# A nanobody against a cyanobacterial nucleotidyltransferase domain

This site asks a binder to cover exposed hydrophobic side chains while accommodating the charged ones around them. It lies on a polymerase beta nucleotidyltransferase domain-containing protein from Cyanophyceae.

Target sequence: MTQLTEERKQEIIAEVLAARANREQFLLEMKQRQQAGLKIAQKCASLLKEKYGVTKVVLFGSLLNYEEITPHSDPDLAVWDLPEKDYFKAIAELDNGQDFEVDLVEVQKAHPYILAAIAQGVEL

Starting nanobody: QLQLVESGGGLVQAGGSLRLSCTASGSARLMGWFRQGPGKEREFVAVINVKNSTTYYVDSVKGRFTISRDNAKNTLYLQMNSLKSEDTAVYYCAAHRGGRYSRLYWGKGTRVTVSS

Folding the sequences together gives this model.
């Protein structure tokens, strides 16, 4: 059994401090992603309401819960009254390039598990 | 990832017909066509639901264009009849795989030129 040397203790302390700094930077980046995602979600909601006659938009999913946000978290939008004929056209217009892949959920077709998540969402 | 390859574009006189094809490398829930004319934004043309074959068209092509699909070949078609000069555009195949993401996958396009 190897006894801990003072040098090894200092190495462990340095590793813990680096891990804390890395976690703090990661959380800052995730908060920045959350803020950017919320801006995209609001822009999409406005487009859907103005152009497609959508009456209600709810943001739900991982962007709302800071503990669930990852570098790949994207806006999930539930929509009311989007005409079925317009769905394909609408998702093409929500394509904002490369940073976010917006998921558009038609409430009338949503699985019950998705409806529960929508109920905990934020109306935009 | 889903790859889409269009073919069948070309030069045709007004009143003529063309059939566009798009072969997909994998499965999709919705497949359809967009087009972009000179100096214009890309616009929706037609879509088909792969599962139940429900179709929708932009008003300007109803009665003239027919979207269809061969499930065995994983190939989407657009039959374009009674072509008009305003139908001149690059036609893009697009597909939605379904699931969590609403992203469309896009082909590189095939050019259709309708001469008067």

Every structure and outcome here is a computed view of the interface, and none has been measured. Numbering runs sequentially along each chain and follows no antibody scheme.

The starting nanobody sits on a target helix bearing Phe88, Ile91 and Ala92, and its CDR3 loop reaches the neighboring stretch from target Glu101 to Leu104. Each mutant is made from, and compared with, the best design so far, called the template.

## The helix face

Y56D/H96M changes binder Tyr56, which hydrogen-bonds to target Glu84 and lies against Lys85, and binder His96, which rests on target Ile91. The mutant is inferior by the score. No reliable pose emerges, though an aspartate near target Glu84 could be repelled.

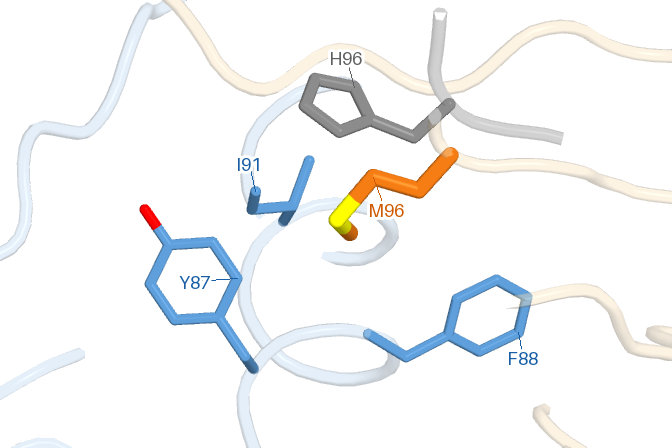
H96M near target Tyr87, Phe88 and Ile91, with the old side chain gray, the new one orange and target residues blue. Here and below, any dashes link polar atoms that lie close in one sampled model; only those that persist from model to model count as bonds in the text.

V47Y/Y101S replaces binder Val47, which contacts target Phe88, and binder Tyr101, which grazes target Asp103. Predicted affinity increases, and this becomes the template. Tyr47 keeps the Phe88 contact and adds a hydrogen bond to the backbone of target Glu84, while Ser101 makes only glancing contacts. Binder Ser102 shifts its hydrogen bond from the backbone of target Leu104 to that of target Val102. Better coverage of the helix by a ring is a plausible cause, but neither swap is isolated.

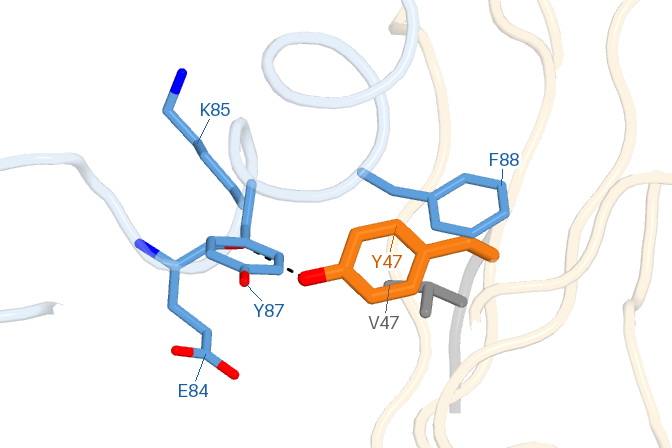
V47Y beside target Glu84, Lys85, Tyr87 and Phe88.

M31Y/L104K alters binder Met31, at the fringe of target Phe88, and binder Leu104, seated on target Phe88, Ile91 and Ala92. Predicted affinity decreases sharply. Tyr31 stays peripheral. Lys104 contacts target Ile91 and Asp95 and bonds to the target Val102 backbone, but leaves Phe88 and Ala92. Binder Arg100 also loses a salt bridge to target Asp76. A charged side chain is probably a poor substitute for leucine on this nonpolar patch.

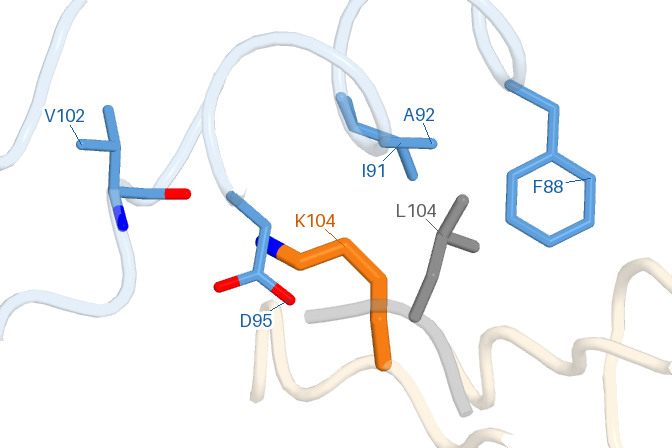
L104K among target Phe88, Ile91, Ala92, Asp95 and Val102.

## CDR3 and the strand edge

In R100K/S101L, the binder gives up Arg100, the partner of target Asp76, and Ser101, which brushes target Glu101 and Asp103. The result is inferior by the score. Lys100 makes only faint contacts, Leu101 meets target Leu104, and binder Ser102 leaves target Ile91. Keeping the positive charge does not preserve the salt bridge, which may explain part of the decline.

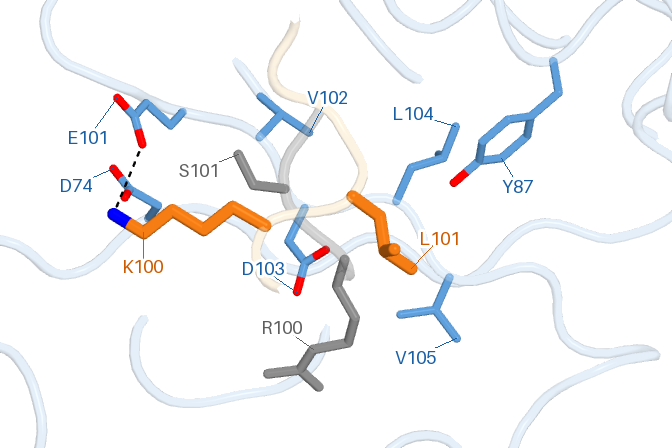
R100K/S101L with target Asp74, Glu101, Asp103 and Leu104.

R100Y/L104R removes the same arginine along with the binder leucine covering target Phe88, Ile91 and Ala92. This mutant is far inferior by the score and has no dependable pose. Charge at binder position 104 is again a suspect, although the pair cannot establish that.

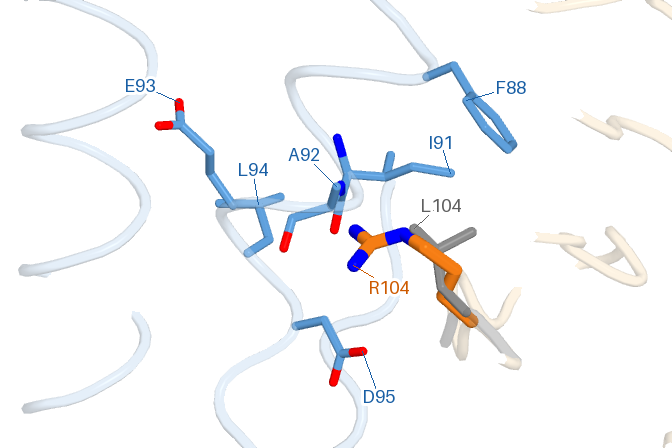
L104R laid onto the template's pose, near target Phe88, Ile91, Ala92 and Asp95.

R100Y/S102V replaces the salt-bridging Arg100 and binder Ser102, which touches target Ile91 and hydrogen-bonds to the backbone of target Val102. Predicted affinity increases greatly, and both swaps join the template. Tyr100 lies against target Asp103, Val105 and Ile114 and pairs backbone to backbone with target Leu104. The new valine keeps the main-chain bond to target Val102 and nestles against that residue and target Ile91, Leu94 and Asp95. The backbones of binder Ser101 and Leu104 gain hydrogen bonds to target Asp103 and Asp95, respectively.

The loop seems to gain by pairing with the strand edge while burying nonpolar surface. Since Tyr100 is accommodated here, L104R looks the likelier liability in the preceding mutant.

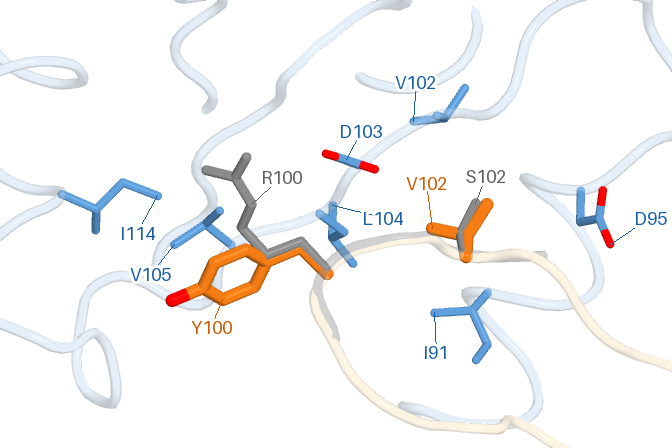
R100Y/S102V with target Ile91, Asp95, Val102 through Val105, and Ile114.

Y100D/L104Y changes the binder tyrosine lying on target Asp103, Val105 and Ile114, and the binder leucine on the helix. Predicted affinity decreases steeply, and the binder cannot be placed with confidence. Aspartate would bring like charge toward target Asp103, while tyrosine may be too bulky for the leucine's seat.

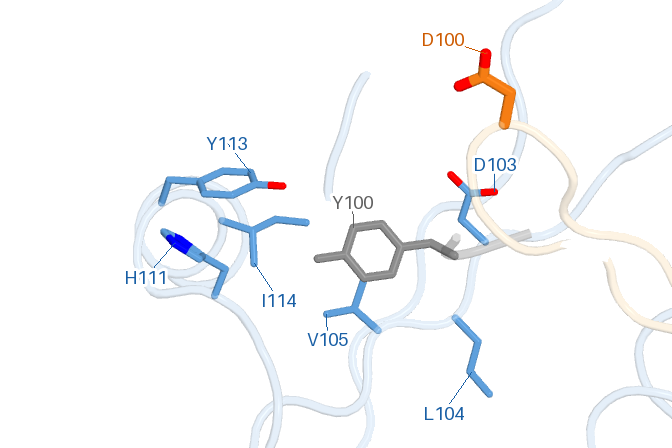
Y100D laid onto the template's pose, near target Asp103, Val105 and Ile114.

## The flanks of the helix

Y47V/R103P takes away binder Tyr47, which contacts target Glu84 and Phe88, and binder Arg103, which leans on target Glu101. By the score, the mutant is far inferior. With no trustworthy pose, the reasons are conjecture: valine covers less helix, and proline could distort the loop beside its backbone pairing.

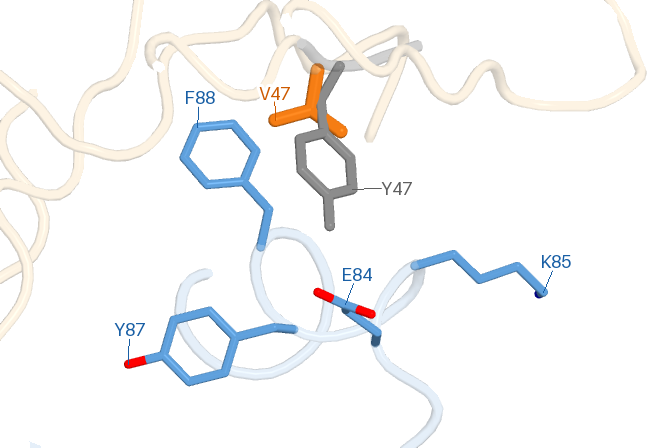
Y47V beside target Glu84, Lys85, Tyr87 and Phe88.

G32D/R103G swaps binder Gly32, just within reach of target Phe88, and the arginine against target Glu101. A large decrease in predicted affinity follows, and the pose is uncertain. There may be no room for a carboxylate at position 32, and glycine may loosen CDR3.

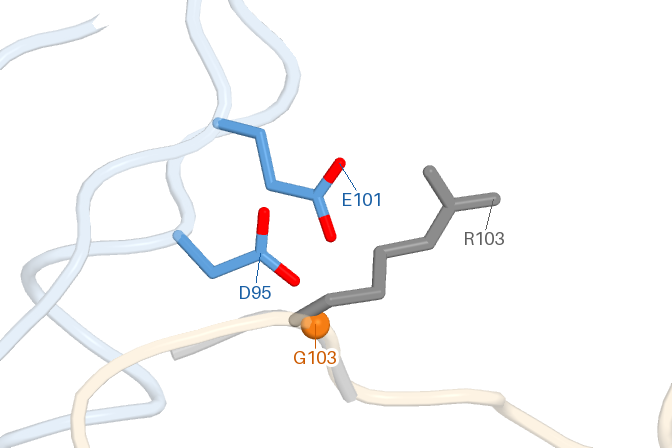
R103G laid onto the template's pose, with target Asp95 and Glu101.

Y47F/R103H removes the hydroxyl from Tyr47, which bonds to the target Glu84 backbone, and again replaces the arginine on target Glu101. Predicted affinity is essentially unchanged, and the template stays. Phe47 rests on target Lys85 and Phe88, and His103 hydrogen-bonds to target Asp95. The ring at 47 may matter more than its hydroxyl, unless the histidine offsets a loss.

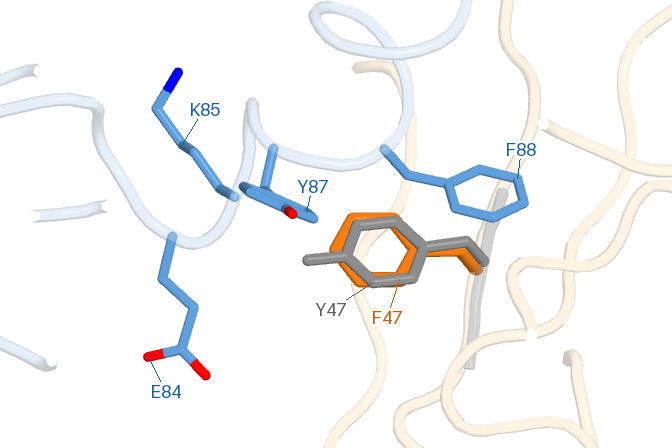
Y47F beside target Glu84, Lys85, Tyr87 and Phe88.

## Between helix and strand

A95P/Y100F changes binder Ala95, in marginal contact with target Phe88, and Tyr100, on the target strand and Ile114. The mutant is far inferior by the score and yields no convincing pose. Proline could disrupt the base of CDR3, so this does not show that the Tyr100 hydroxyl is needed.

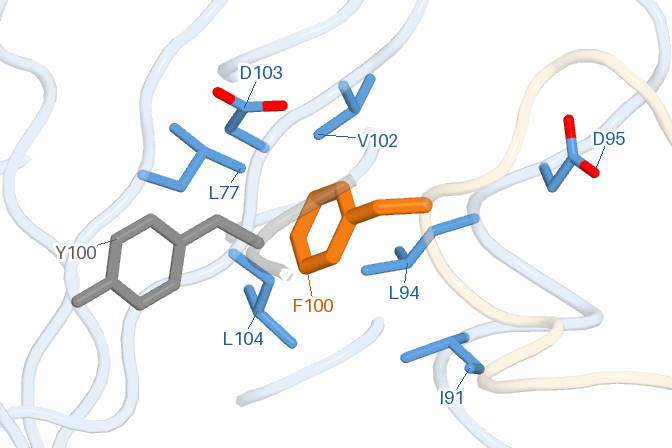
Y100F laid onto the template's pose, with target Ile91, Val102, Asp103 and Leu104.

Y47V/V102S reverts the binder tyrosine on target Glu84 and Phe88, and the binder valine among target Ile91, Leu94, Asp95 and Val102. Predicted affinity decreases greatly. Val47 touches only Phe88, and Ser102 keeps Ile91 but turns to target Asp103 and Leu104. Binder Tyr100 loses its backbone pairing, and binder Tyr56 its hydrogen bond to target Glu84, suggesting that both ends of the interface are unsettled.

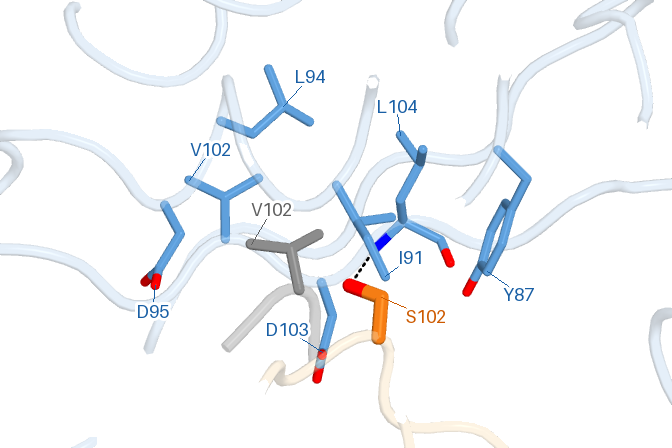
V102S among target Ile91, Leu94, Asp95 and Val102 through Leu104.

G32Q/Y100H replaces the binder glycine skimming target Phe88 and the tyrosine against target Asp103, Val105 and Ile114. It proves far inferior by the score. No pose is secure enough to give contacts, but glutamine may crowd position 32, and histidine offers less nonpolar surface than tyrosine.

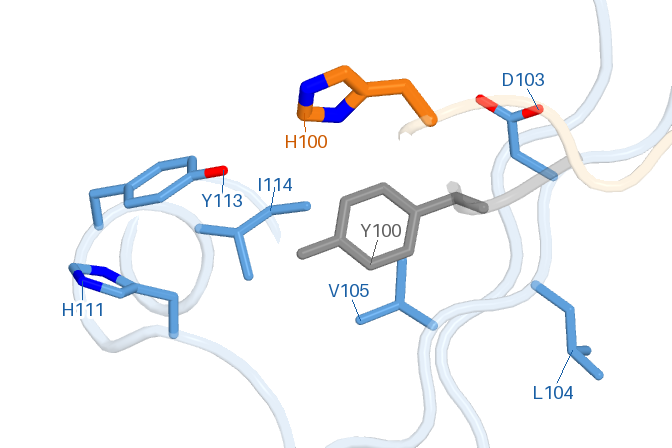
Y100H laid onto the template's pose, near target Asp103, Val105, His111 and Ile114.

Y56F/V102S alters binder Tyr56, hydrogen-bonded to target Glu84, and the binder valine between helix and strand. Predicted affinity decreases. Phe56 still lies on target Glu84 and Lys85, without the bond. Ser102 retains target Ile91 and its backbone pairing but loses Leu94 and Asp95. Pairing alone appears insufficient, although the missing Tyr56 hydroxyl may share the cost.

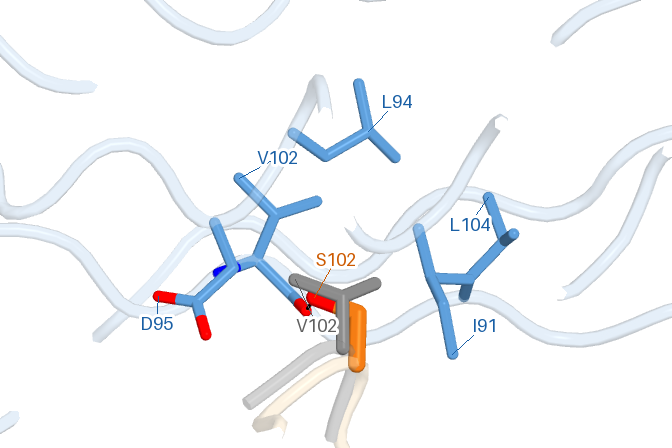
V102S with target Ile91, Leu94, Asp95, Val102 and Leu104.

V102S/R103Y changes that same valine together with the binder arginine on target Glu101. This pair is far inferior by the score. Tyr103 maintains the Glu101 contact, but binder Ser101 no longer packs there, and Ser102 is left with target Ile91 and a bond to the target Val102 backbone. Reduced nonpolar burial probably contributes.

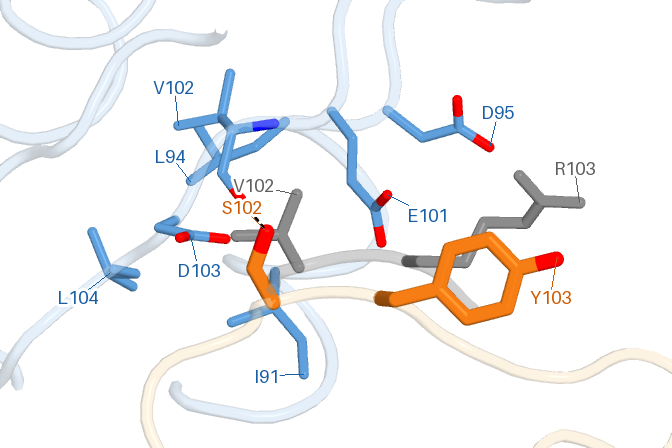
V102S/R103Y with target Ile91, Leu94, Asp95, Glu101 and Val102.

Y47I/V102M puts other hydrophobic residues in place of the ring on target Phe88 and the valine beside target Ile91 and Leu94. Predicted affinity decreases sharply. Ile47 keeps Phe88, but neither it nor binder Tyr56 holds target Glu84. Met102 contacts target Ile91 and Leu104, while binder Arg29 gains a salt bridge to target Glu106 and approaches the like-charged Lys109. The binder appears to shift, suggesting that shape matters as well as hydrophobicity.

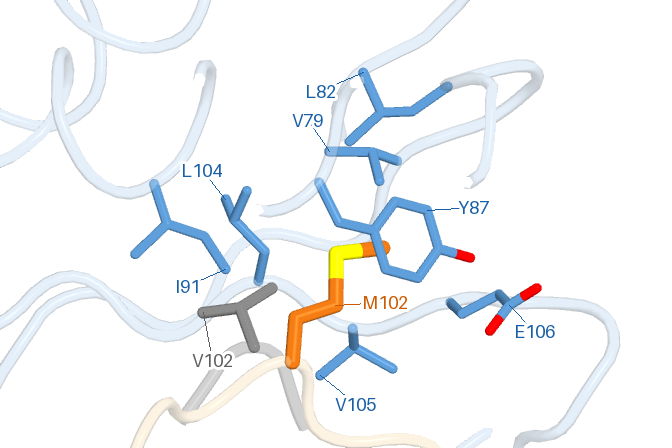
V102M with the template laid onto the new pose, near target Tyr87, Ile91, Leu104 and Glu106.

## The acidic rim

S101Y/V102S replaces binder Ser101, hydrogen-bonded to target Glu101 and through its backbone to Asp103, and the adjacent valine that reaches target Leu94. The mutant is far inferior by the score. Tyr101 hardly meets Asp103, Ser102 loses Leu94 and Asp95, and binder Tyr100 no longer pairs with target Leu104. The fit of Tyr100 thus seems to depend on its neighbors.

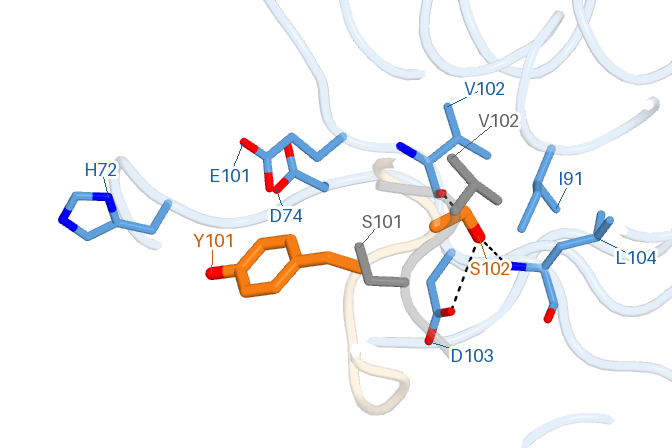
S101Y/V102S with target Ile91 and Glu101 through Leu104.

L30M/S101K changes binder Leu30, against target Tyr87 and Phe88, and the serine bonded to target Glu101 and Asp103. Predicted affinity decreases. Met30 keeps the same partners, and Lys101 trades the serine's hydrogen bonds for a salt bridge to Asp103. The contacts do not clearly explain the decline, though an exposed ion pair often contributes little.

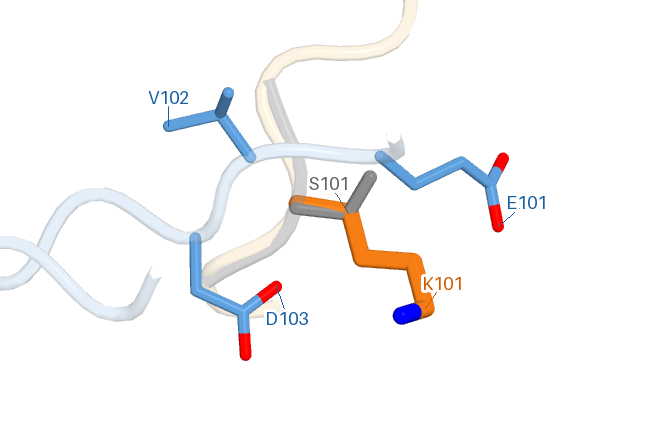
S101K beside target Glu101, Val102 and Asp103.

## The whole interface

The best design carries V47Y/R100Y/Y101S/S102V. It is far superior to the start by the score, and its interface is predicted with confidence.

Final nanobody: QLQLVESGGGLVQAGGSLRLSCTASGSARLMGWFRQGPGKEREFVAYINVKNSTTYYVDSVKGRFTISRDNAKNTLYLQMNSLKSEDTAVYYCAAHRGGYSVRLYWGKGTRVTVSS

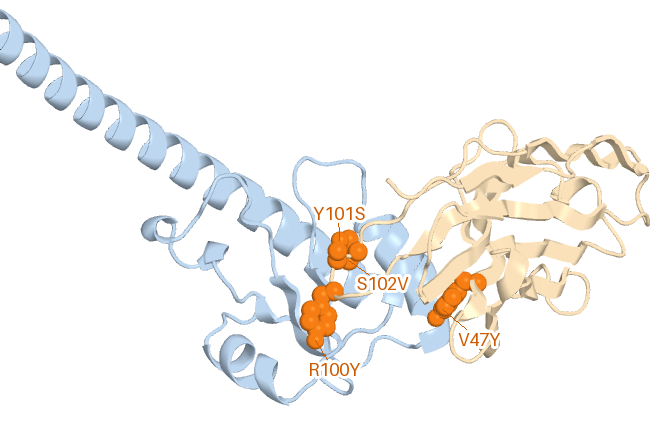
The final complex, with the target pale blue, the binder pale orange and side chains that differ from the start as orange spheres.

Because the swaps come in pairs, preferences at single positions are inferences. On the helix, the predictions favor a largely nonpolar cover for target Phe88, Ile91 and Ala92, supplied by binder Leu30, Phe34, Phe44, Ala94, His96, Leu104 and Trp106. They also favor an aromatic ring at binder position 47, with Tyr56 reaching target Glu84.

Along the strand, they favor a binder loop that pairs through its backbone, with tyrosine at 100, a small polar serine at 101 and a compact valine at 102. Position 103 accepts arginine or, alongside Phe47, histidine. The predictions argue against designs with charge or an aromatic ring at binder position 104, serine or methionine at 102, larger residues at 32, or new prolines in and around CDR3. Despite the site's many carboxylates, what they favor most is well-fitted nonpolar packing beside backbone hydrogen bonds.